# Fitting a nanobody to an acidic helix of a YbjN protein

A glutamate sits at the centre of this site on a bacterial YbjN domain-containing protein, in a helix that mixes acidic and hydrophobic side chains. Every structure and binding effect described here is predicted by computation, not measured.

Target sequence: MSDMDLFDDISNPLDSVEEVLHGNEWVYDRPTDSEIIVQASSQRSHYRMTFLWQEEYGAMQFFCEMDEIIPKKRMDMAGRTLRKINERLWLGHFDLPAEARTPVFRYTCLFRGAQTSGIEHVEDIVEIAMAECERFHNVFALLATAPSLTDDIIDLVMTDHGGAA

Starting nanobody: QVQLQESGGGLVQAGGSLRLSCAASGRTDGLIRVGWFRQAPGKEREFVAAVSWILGSTYNADSVKGRFTISRDNAKNTVSLQMNSLKPEDTAVYYCAARAAGSPNFGEYGYWGQGTQVTVSS

Here is the predicted structure of the unmutated complex.
């Protein structure tokens, strides 16, 4: 602690991540002190989550990769779609890396100063991320596999998945 | 927009058991947590129990720990609350509530059922 030399914060939030994962019997690996990799499944899809602790910056990065690969020919349409999806999120965002072409939900937390990293914070991140992935699963599935697709069809599907009145 | 319908309320003797059920319909593909709140006459609504839709973790208020068990049926989009060792103090209207991605209340429990009455007689 800068002011008081305190010992009451969590220095590595991945310890809390591991506690949540272990307590819920999820399959995970911790290859380093700064990385946790999780395989998770829903009724519809499989997800790979990654937690990275960037100690130098006091930041934890979270990634949730979806189990879809966007064809190269659909990447421009997918980019336009991502913009529309991201407008509807209140936390985090979807990204679409050009090489992997796998949609990924991203969220980064800063833990500067007094930290309050706990089990509930980790649970919120995982729950919100996977809920958003589930909410938009059909949109990404259309982008990945539909034999024909237009922006109007995507807009229609996204209207059916809106959470607000 | 998620619709929640409770069932299973009723009258039971102290020490008895009841099972409440909550059926979720509509846009259930973004649920975060589903759970139960209760409100006794003249009291504020209080949290009872919830289950994480994604993690499967369960959360119970201290007043019901060891007596109530919440569970989710993955295939039927239902959540059940098994209430054992019921006390007169458990008498209340029980509401199913859901927290969902895209909720207008920004992560609060934004969807509520109409409630089901539980009455525990001594």
């Amino acid at each position: 602690m800068s002011d008081m030399d305190l010992f009451d914060d969590i220095s590595n939030p991945l310890d809390s991540v591991e506690e949540v994962l272990h307590g819920n019997e999820w399959v995970y690996d911790r290859p380093t002190d700064s990385e946790i990799i999780v395989q998770a499944s829903s009724q519809r899809s499989h997800y790979r989550m990654t937690f990275l602790w960037q100690e130098e910056y006091g930041a934890m990065q979270f990634f949730c990769e979806m189990d879809e690969i966007i064809p190269k020919k659909r990447m421009d349409m997918a980019g336009r779609t991502l913009r529309k999806i991201n407008e509807r999120l209140w936390l985090g965002h979807f990204d679409l890396p050009a090489e992997a072409r796998t949609p990924v939900f991203r969220y980064t937390c800063l833990f500067r100063g007094a930290q309050t990293s706990g089990i509930e914070h980790v649970e919120d991140i995982v729950e919100i991320a996977m809920a958003e992935c589930e909410r938009f699963h059909n949109v990404f599935a259309l982008l990945a596999t539909a034999p024909s697709l237009t922006d109007d069809i995507i807009d229609l599907v996204m209207t059916d998945h809106g959470g607000a009145a | 927009q998620v619709q929640l319908q409770e069932s299973g309320g009723g009258l039971v003797q102290a020490g008895g058991s009841l099972r409440l059920s909550c059926a979720a319909s509509g846009r259930t593909d973004g649920l975060i947590r589903v759970g139960w709140f209760r409100q006794a006459p003249g009291k504020e609504r209080e949290f009872v129990a919830a289950v994480s839709w994604i993690l499967g973790s369960t959360y119970n208020a201290d007043s019901v720990k060891g007596r109530f068990t919440i569970s989710r049926d993955n295939a039927k989009n239902t959540v059940s609350l098994q209430m054992n060792s019921l006390k007169p103090e458990d008498t209340a209207v029980y509401y199913c509530a859901a927290r969902a991605a895209g909720s207008p209340n920004f992560g609060e429990y934004g969807y509520w059922g109409q409630g089901t009455q539980v009455t525990v007689s001594s």

Numbering is sequential along each chain, without an antibody scheme. The central glutamate is target E127, met by nanobody I32 and R33 from CDR1 and S52 and L55 from CDR2. Each step makes substitutions in the template, the best nanobody so far. The residues a nanobody position touches are always the target's.

## CDR2 between the helix and the N24 loop

Step 1 is D29E/I54F/G102S. Nanobody D29 forms a salt bridge with R44 and a backbone hydrogen bond with R135, I54 rests against W26 and M130, and G102 grazes E132, R135 and A164. The variant ranks about the same, so the template stays. F54 leaves W26 to lie along the helix from E127 to E134, while the salt bridges to R44 and E127 disappear. Gains and losses may cancel.

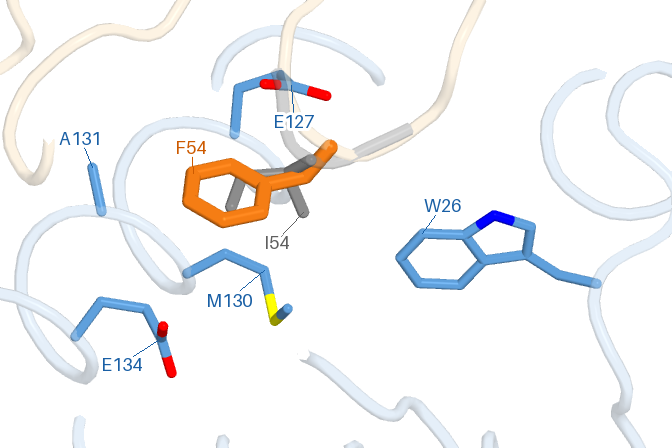
I54F near target W26, E127, M130 and E134, with the old side chain gray, the new one orange and target residues blue. Throughout, dashed lines are the polar contacts of just the one model drawn; the text counts only contacts that most of the models share.

Step 2 tries G30S/I54S. G30 in CDR1 brushes A131 and R135, and I54 covers W26 and M130. This pair ranks worse. S30 only skims A131, and S54 keeps M130 but loses W26. A small polar residue probably covers this hydrophobic patch poorly, although G30S may contribute.

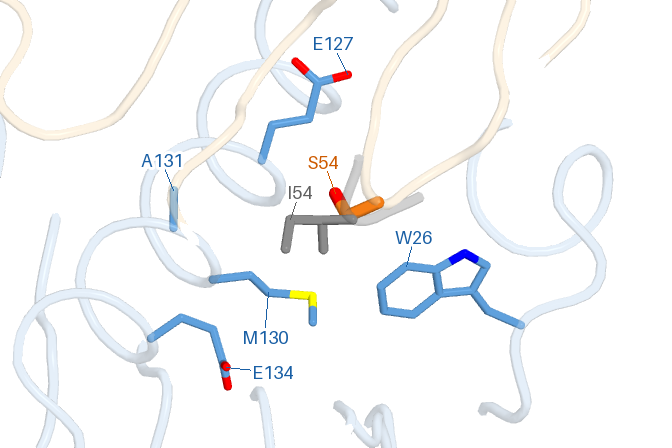
I54S beside target W26, E127 and M130.

Step 3 is G56S/S103N. G56 lightly touches N24, while S103 in CDR3 has no lasting contact. The design is predicted to bind more tightly and becomes the template. S56 hydrogen-bonds to N24 through both backbone and side chain, nanobody S57 switches from N24 to E123, and R33 adds a salt bridge to D124. N103 stays off the target, which points toward serine's added hydroxyl, but neither substitution is tested alone.

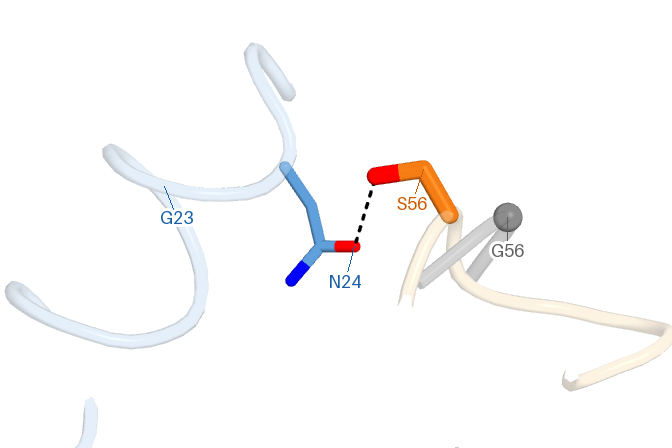
G56S beside target G23 and N24.

## Around E127 and out to R44

Step 4 combines L31I/S52T/F106I. L31 grazes A131, S52 hydrogen-bonds to E127, and F106 in CDR3 lies against W90 and I128. The result ranks far worse. T52 keeps its hydrogen bond, but nanobody R33 loses its salt bridge to E127, I31 has no steady partner, and I106 retains only W90. Threonine's extra methyl may crowd the glutamate, and isoleucine may cover less of the target than a ring does.

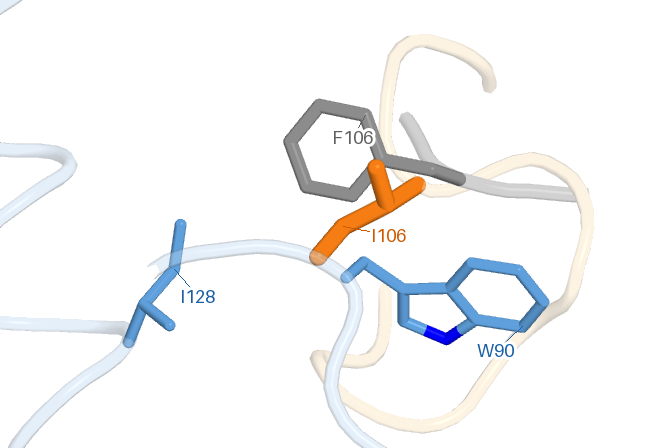
F106I with target W90 and I128.

Step 5 makes R27L/I54N/S56L/A100T. R27 hydrogen-bonds to H161 and S56 to N24, I54 contacts W26, E127 and M130, and A100 has no steady partner. Predicted binding is far weaker. Both leucines make only glancing contacts, and T100 remains unengaged. N54 hydrogen-bonds to E127 but leaves W26, and nanobody R33 loses its bridge to E127. The new bonds apparently cannot repay the lost packing and polar contacts.

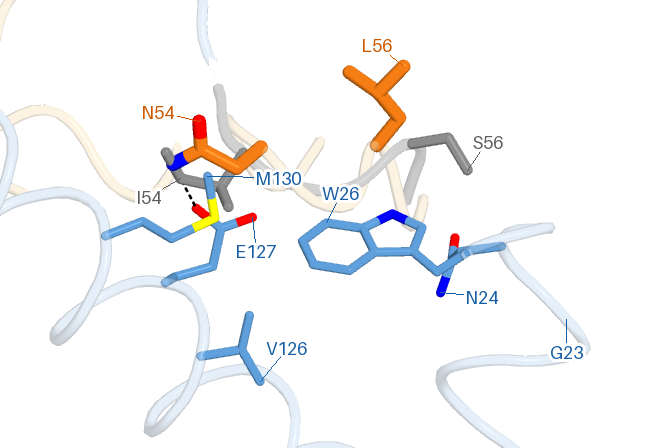
I54N and S56L among target N24, W26, E127 and M130.

Step 6 is D29E/W53R. D29 pairs with R44, and W53 makes no persistent contact. The variant ranks worse. E29 loses the salt bridge, R53 finds no partner, and nanobody I32 and A101 come off A131. Those losses plausibly explain the drop: conserving a charge does not guarantee its pairing.

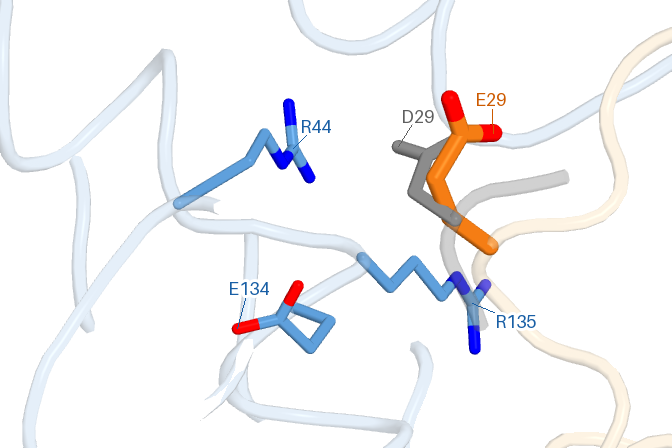
D29E near target R44, E134 and R135.

## The CDR2 face over E123 and W26

Step 7 tries I54T/S57G/G102K. I54 sits on W26, E127 and M130, S57 hydrogen-bonds to E123, and G102 skims E132, R135 and G163. It ranks far worse. No reliable pose emerges, so contacts cannot explain the result. Reduced hydrophobic cover and a missing hydroxyl are both possible causes.

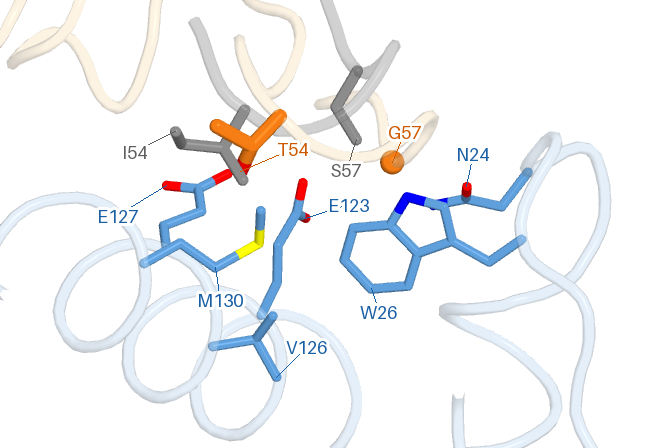
I54T and S57G with target W26, E123, E127 and M130.

Step 8 is G30L/Y59E/F106L. G30 brushes the helix around E134, Y59 hydrogen-bonds to E123, and F106 contacts W90 and I128. The design is predicted to bind far more weakly, and its placement is uncertain. One suspect is E59, which would bring a negative charge toward target E123. Another is the loss of the ring at 106.

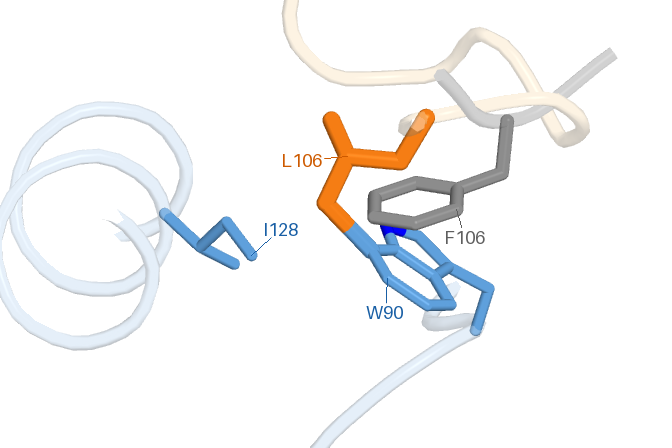
F106L with target W90 and I128.

Step 9 pairs L31F/S57N, changing a light contact with A131 and the hydrogen bond donor to E123. It ranks worse. F31 still only grazes A131, while N57 hydrogen-bonds to both N24 and E123. The contacts look richer and do not explain the decline.

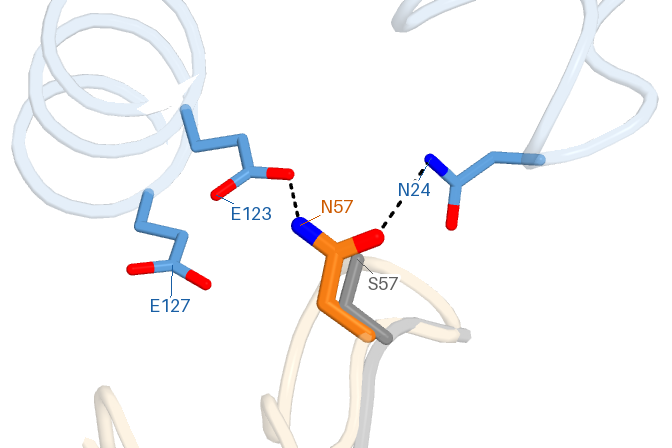
S57N near target N24, E123 and E127.

Step 10 makes S52D/L55F/S57F/Y59N. S52 bonds to E127, S57 and Y59 bond to E123, and L55 nestles among N24, W26 and both glutamates. The combination ranks far worse, with no dependable pose. D52 would probably repel target E127, and the phenylalanines may be too bulky, but these effects cannot be separated.

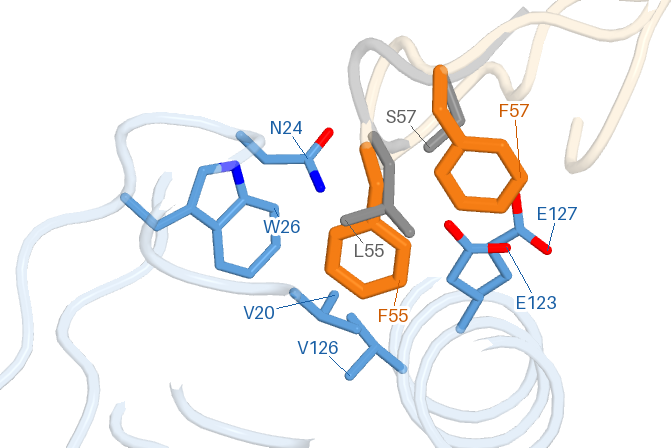
L55F and S57F laid onto the template's pose, near target N24, W26, E123 and E127.

Step 11 is S52K/I54D/S56P. The serines hydrogen-bond to E127 and N24 respectively, and I54 touches W26, E127 and M130. Far weaker binding is predicted, and the nanobody cannot be placed with confidence. Aspartate likely suits this hydrophobic, acidic patch poorly, proline cannot donate hydrogen bonds, and lysine may be too long despite its complementary charge.

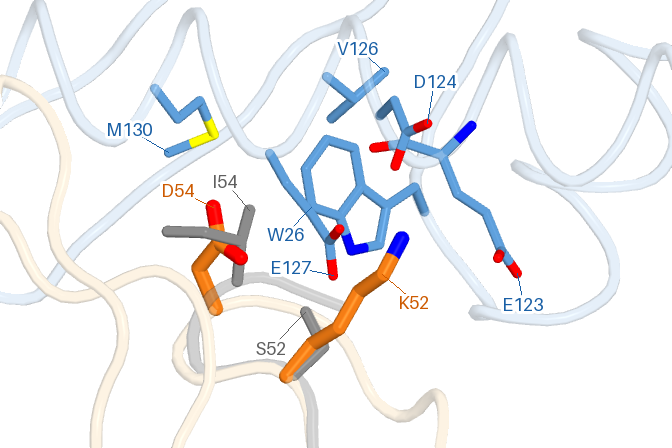
I54D and S52K laid onto the template's pose, near target W26, D124, E127 and M130.

## The target's C-terminal edge

Step 12 tries R27K/G30A/Y111K. R27 lies against H161 and hydrogen-bonds to it, G30 skims A131, E134 and R135, and Y111 bonds to the backbone of G163. This variant ranks worse. A30 settles against R135, but K27 has no lasting contact and K111 merely brushes G163. The lost hydrogen bonds probably outweigh what a methyl adds.

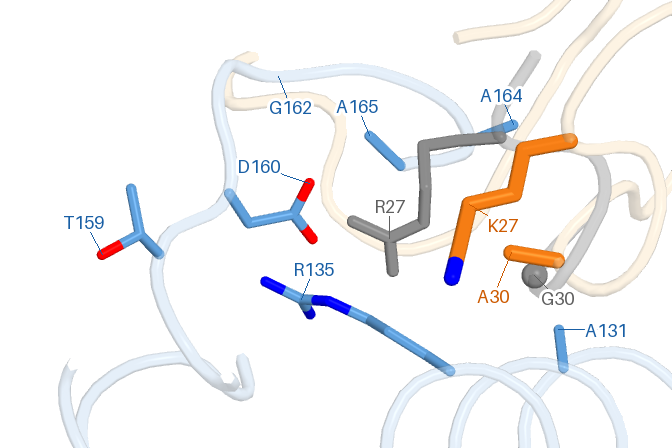
R27K and G30A near target R135, D160 and G162.

## W90 and the length of the helix

Step 13 is D29E/I54F/F106Y. D29 bridges to R44, I54 touches W26, E127 and M130, and F106 meets W90 and I128. The design ranks better and becomes the template. This time E29 keeps the salt bridge. F54 covers M130, A131 and E134, Y106 contacts L89 and W90 and hydrogen-bonds to the W90 backbone, and nanobody R27 gains a bridge to D160.

Tyrosine plausibly helps by keeping the ring while adding a donor. D29E/I54F also appears in the neutral step 1, but the backgrounds differ, so F106Y cannot take sole credit.

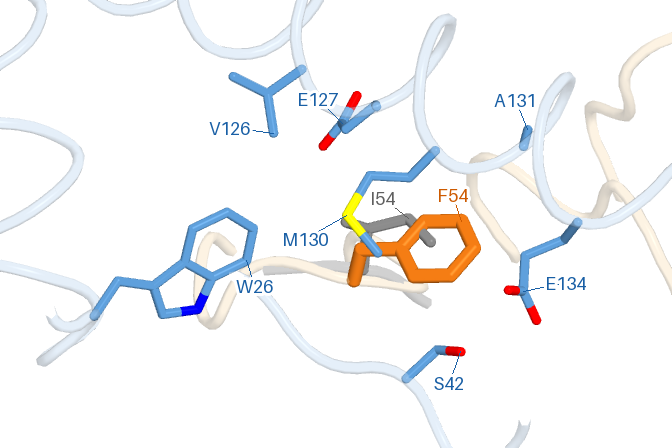
I54F with target W26, M130, A131 and E134.

Step 14 combines I32T/W53R/G102S/G107D. I32 rests on A131, G102 grazes E132 and R135, and neither W53 nor G107 has a steady partner. It is predicted to bind more tightly, and all four substitutions carry forward. T32 contacts E127 and R53 forms a salt bridge with E134, while S102 touches only lightly and D107 stays unengaged. Nanobody A101 gains a backbone hydrogen bond to W90, though R27 loses its bridge to D160.

The new charge pair is a reasonable contributor. Since R53 finds no partner in step 6, its value probably depends on its neighbours.

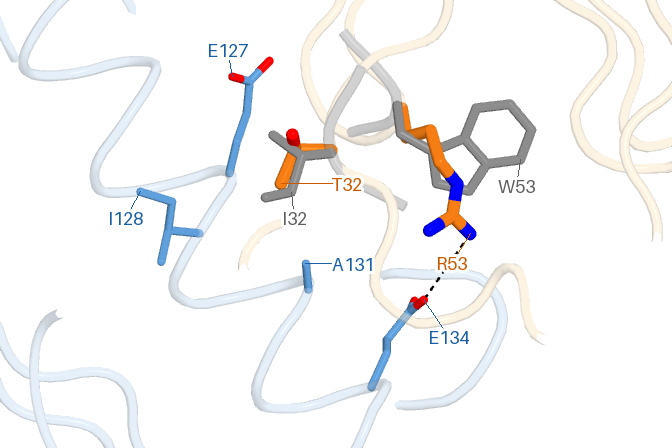
I32T and W53R with target E127, A131 and E134.

Step 15 is L55R/Y106H. L55 is surrounded by V20, N24, W26, E123, V126 and E127, and Y106 now lies against W90, D124 and I128. The pair ranks far worse and yields no trustworthy pose. Arginine may fit the partly hydrophobic pocket badly despite the nearby acids, and histidine offers a smaller, more polar ring.

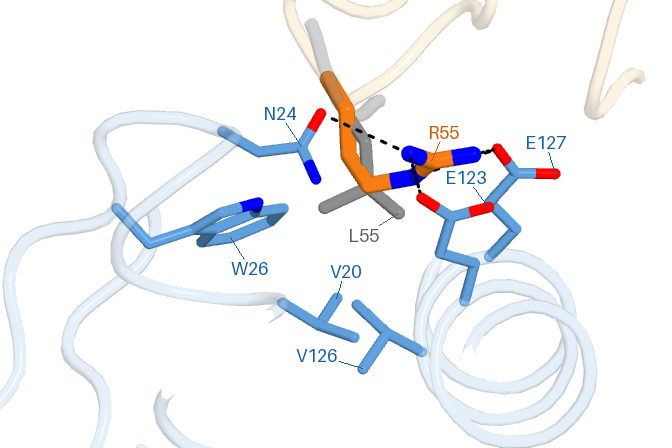
L55R among target V20, W26, E123, V126 and E127.

## The interface as a whole

The best design comes from step 14 and ranks far better than the start, with a confidently predicted interface. It carries D29E/I32T/W53R/I54F/G56S/G102S/S103N/F106Y/G107D.

Final nanobody: QVQLQESGGGLVQAGGSLRLSCAASGRTEGLTRVGWFRQAPGKEREFVAAVSRFLSSTYNADSVKGRFTISRDNAKNTVSLQMNSLKPEDTAVYYCAARAASNPNYDEYGYWGQGTQVTVSS

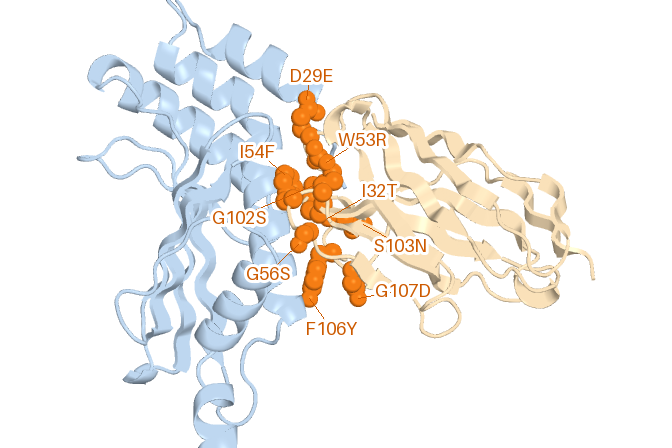
The final complex, with the target pale blue, the nanobody pale orange and side chains that differ from the start as orange spheres.

The predictions favor hydrophobic contacts ringed by polar partners, though every lesson comes from grouped substitutions. On the nanobody, that means leucine at 55 against target V20, W26 and V126, isoleucine or phenylalanine at 54 over M130, and phenylalanine or tyrosine at 106 against W90.

For the target's acids, they favor arginine at 33 facing D124 and E127, serine at 52 facing E127, and serine at 57 with tyrosine at 59 facing E123. Arginine at 53 fits when it can reach E134. At the edges, nanobody S56 holds the N24 loop and R27 holds H161.

They disfavor small or polar residues at 54, aliphatic replacements at 106, and acids at 52 or 59. Positive charge is no general remedy either, since designs with lysine at 52 or arginine at 55 rank far worse even on this acidic surface.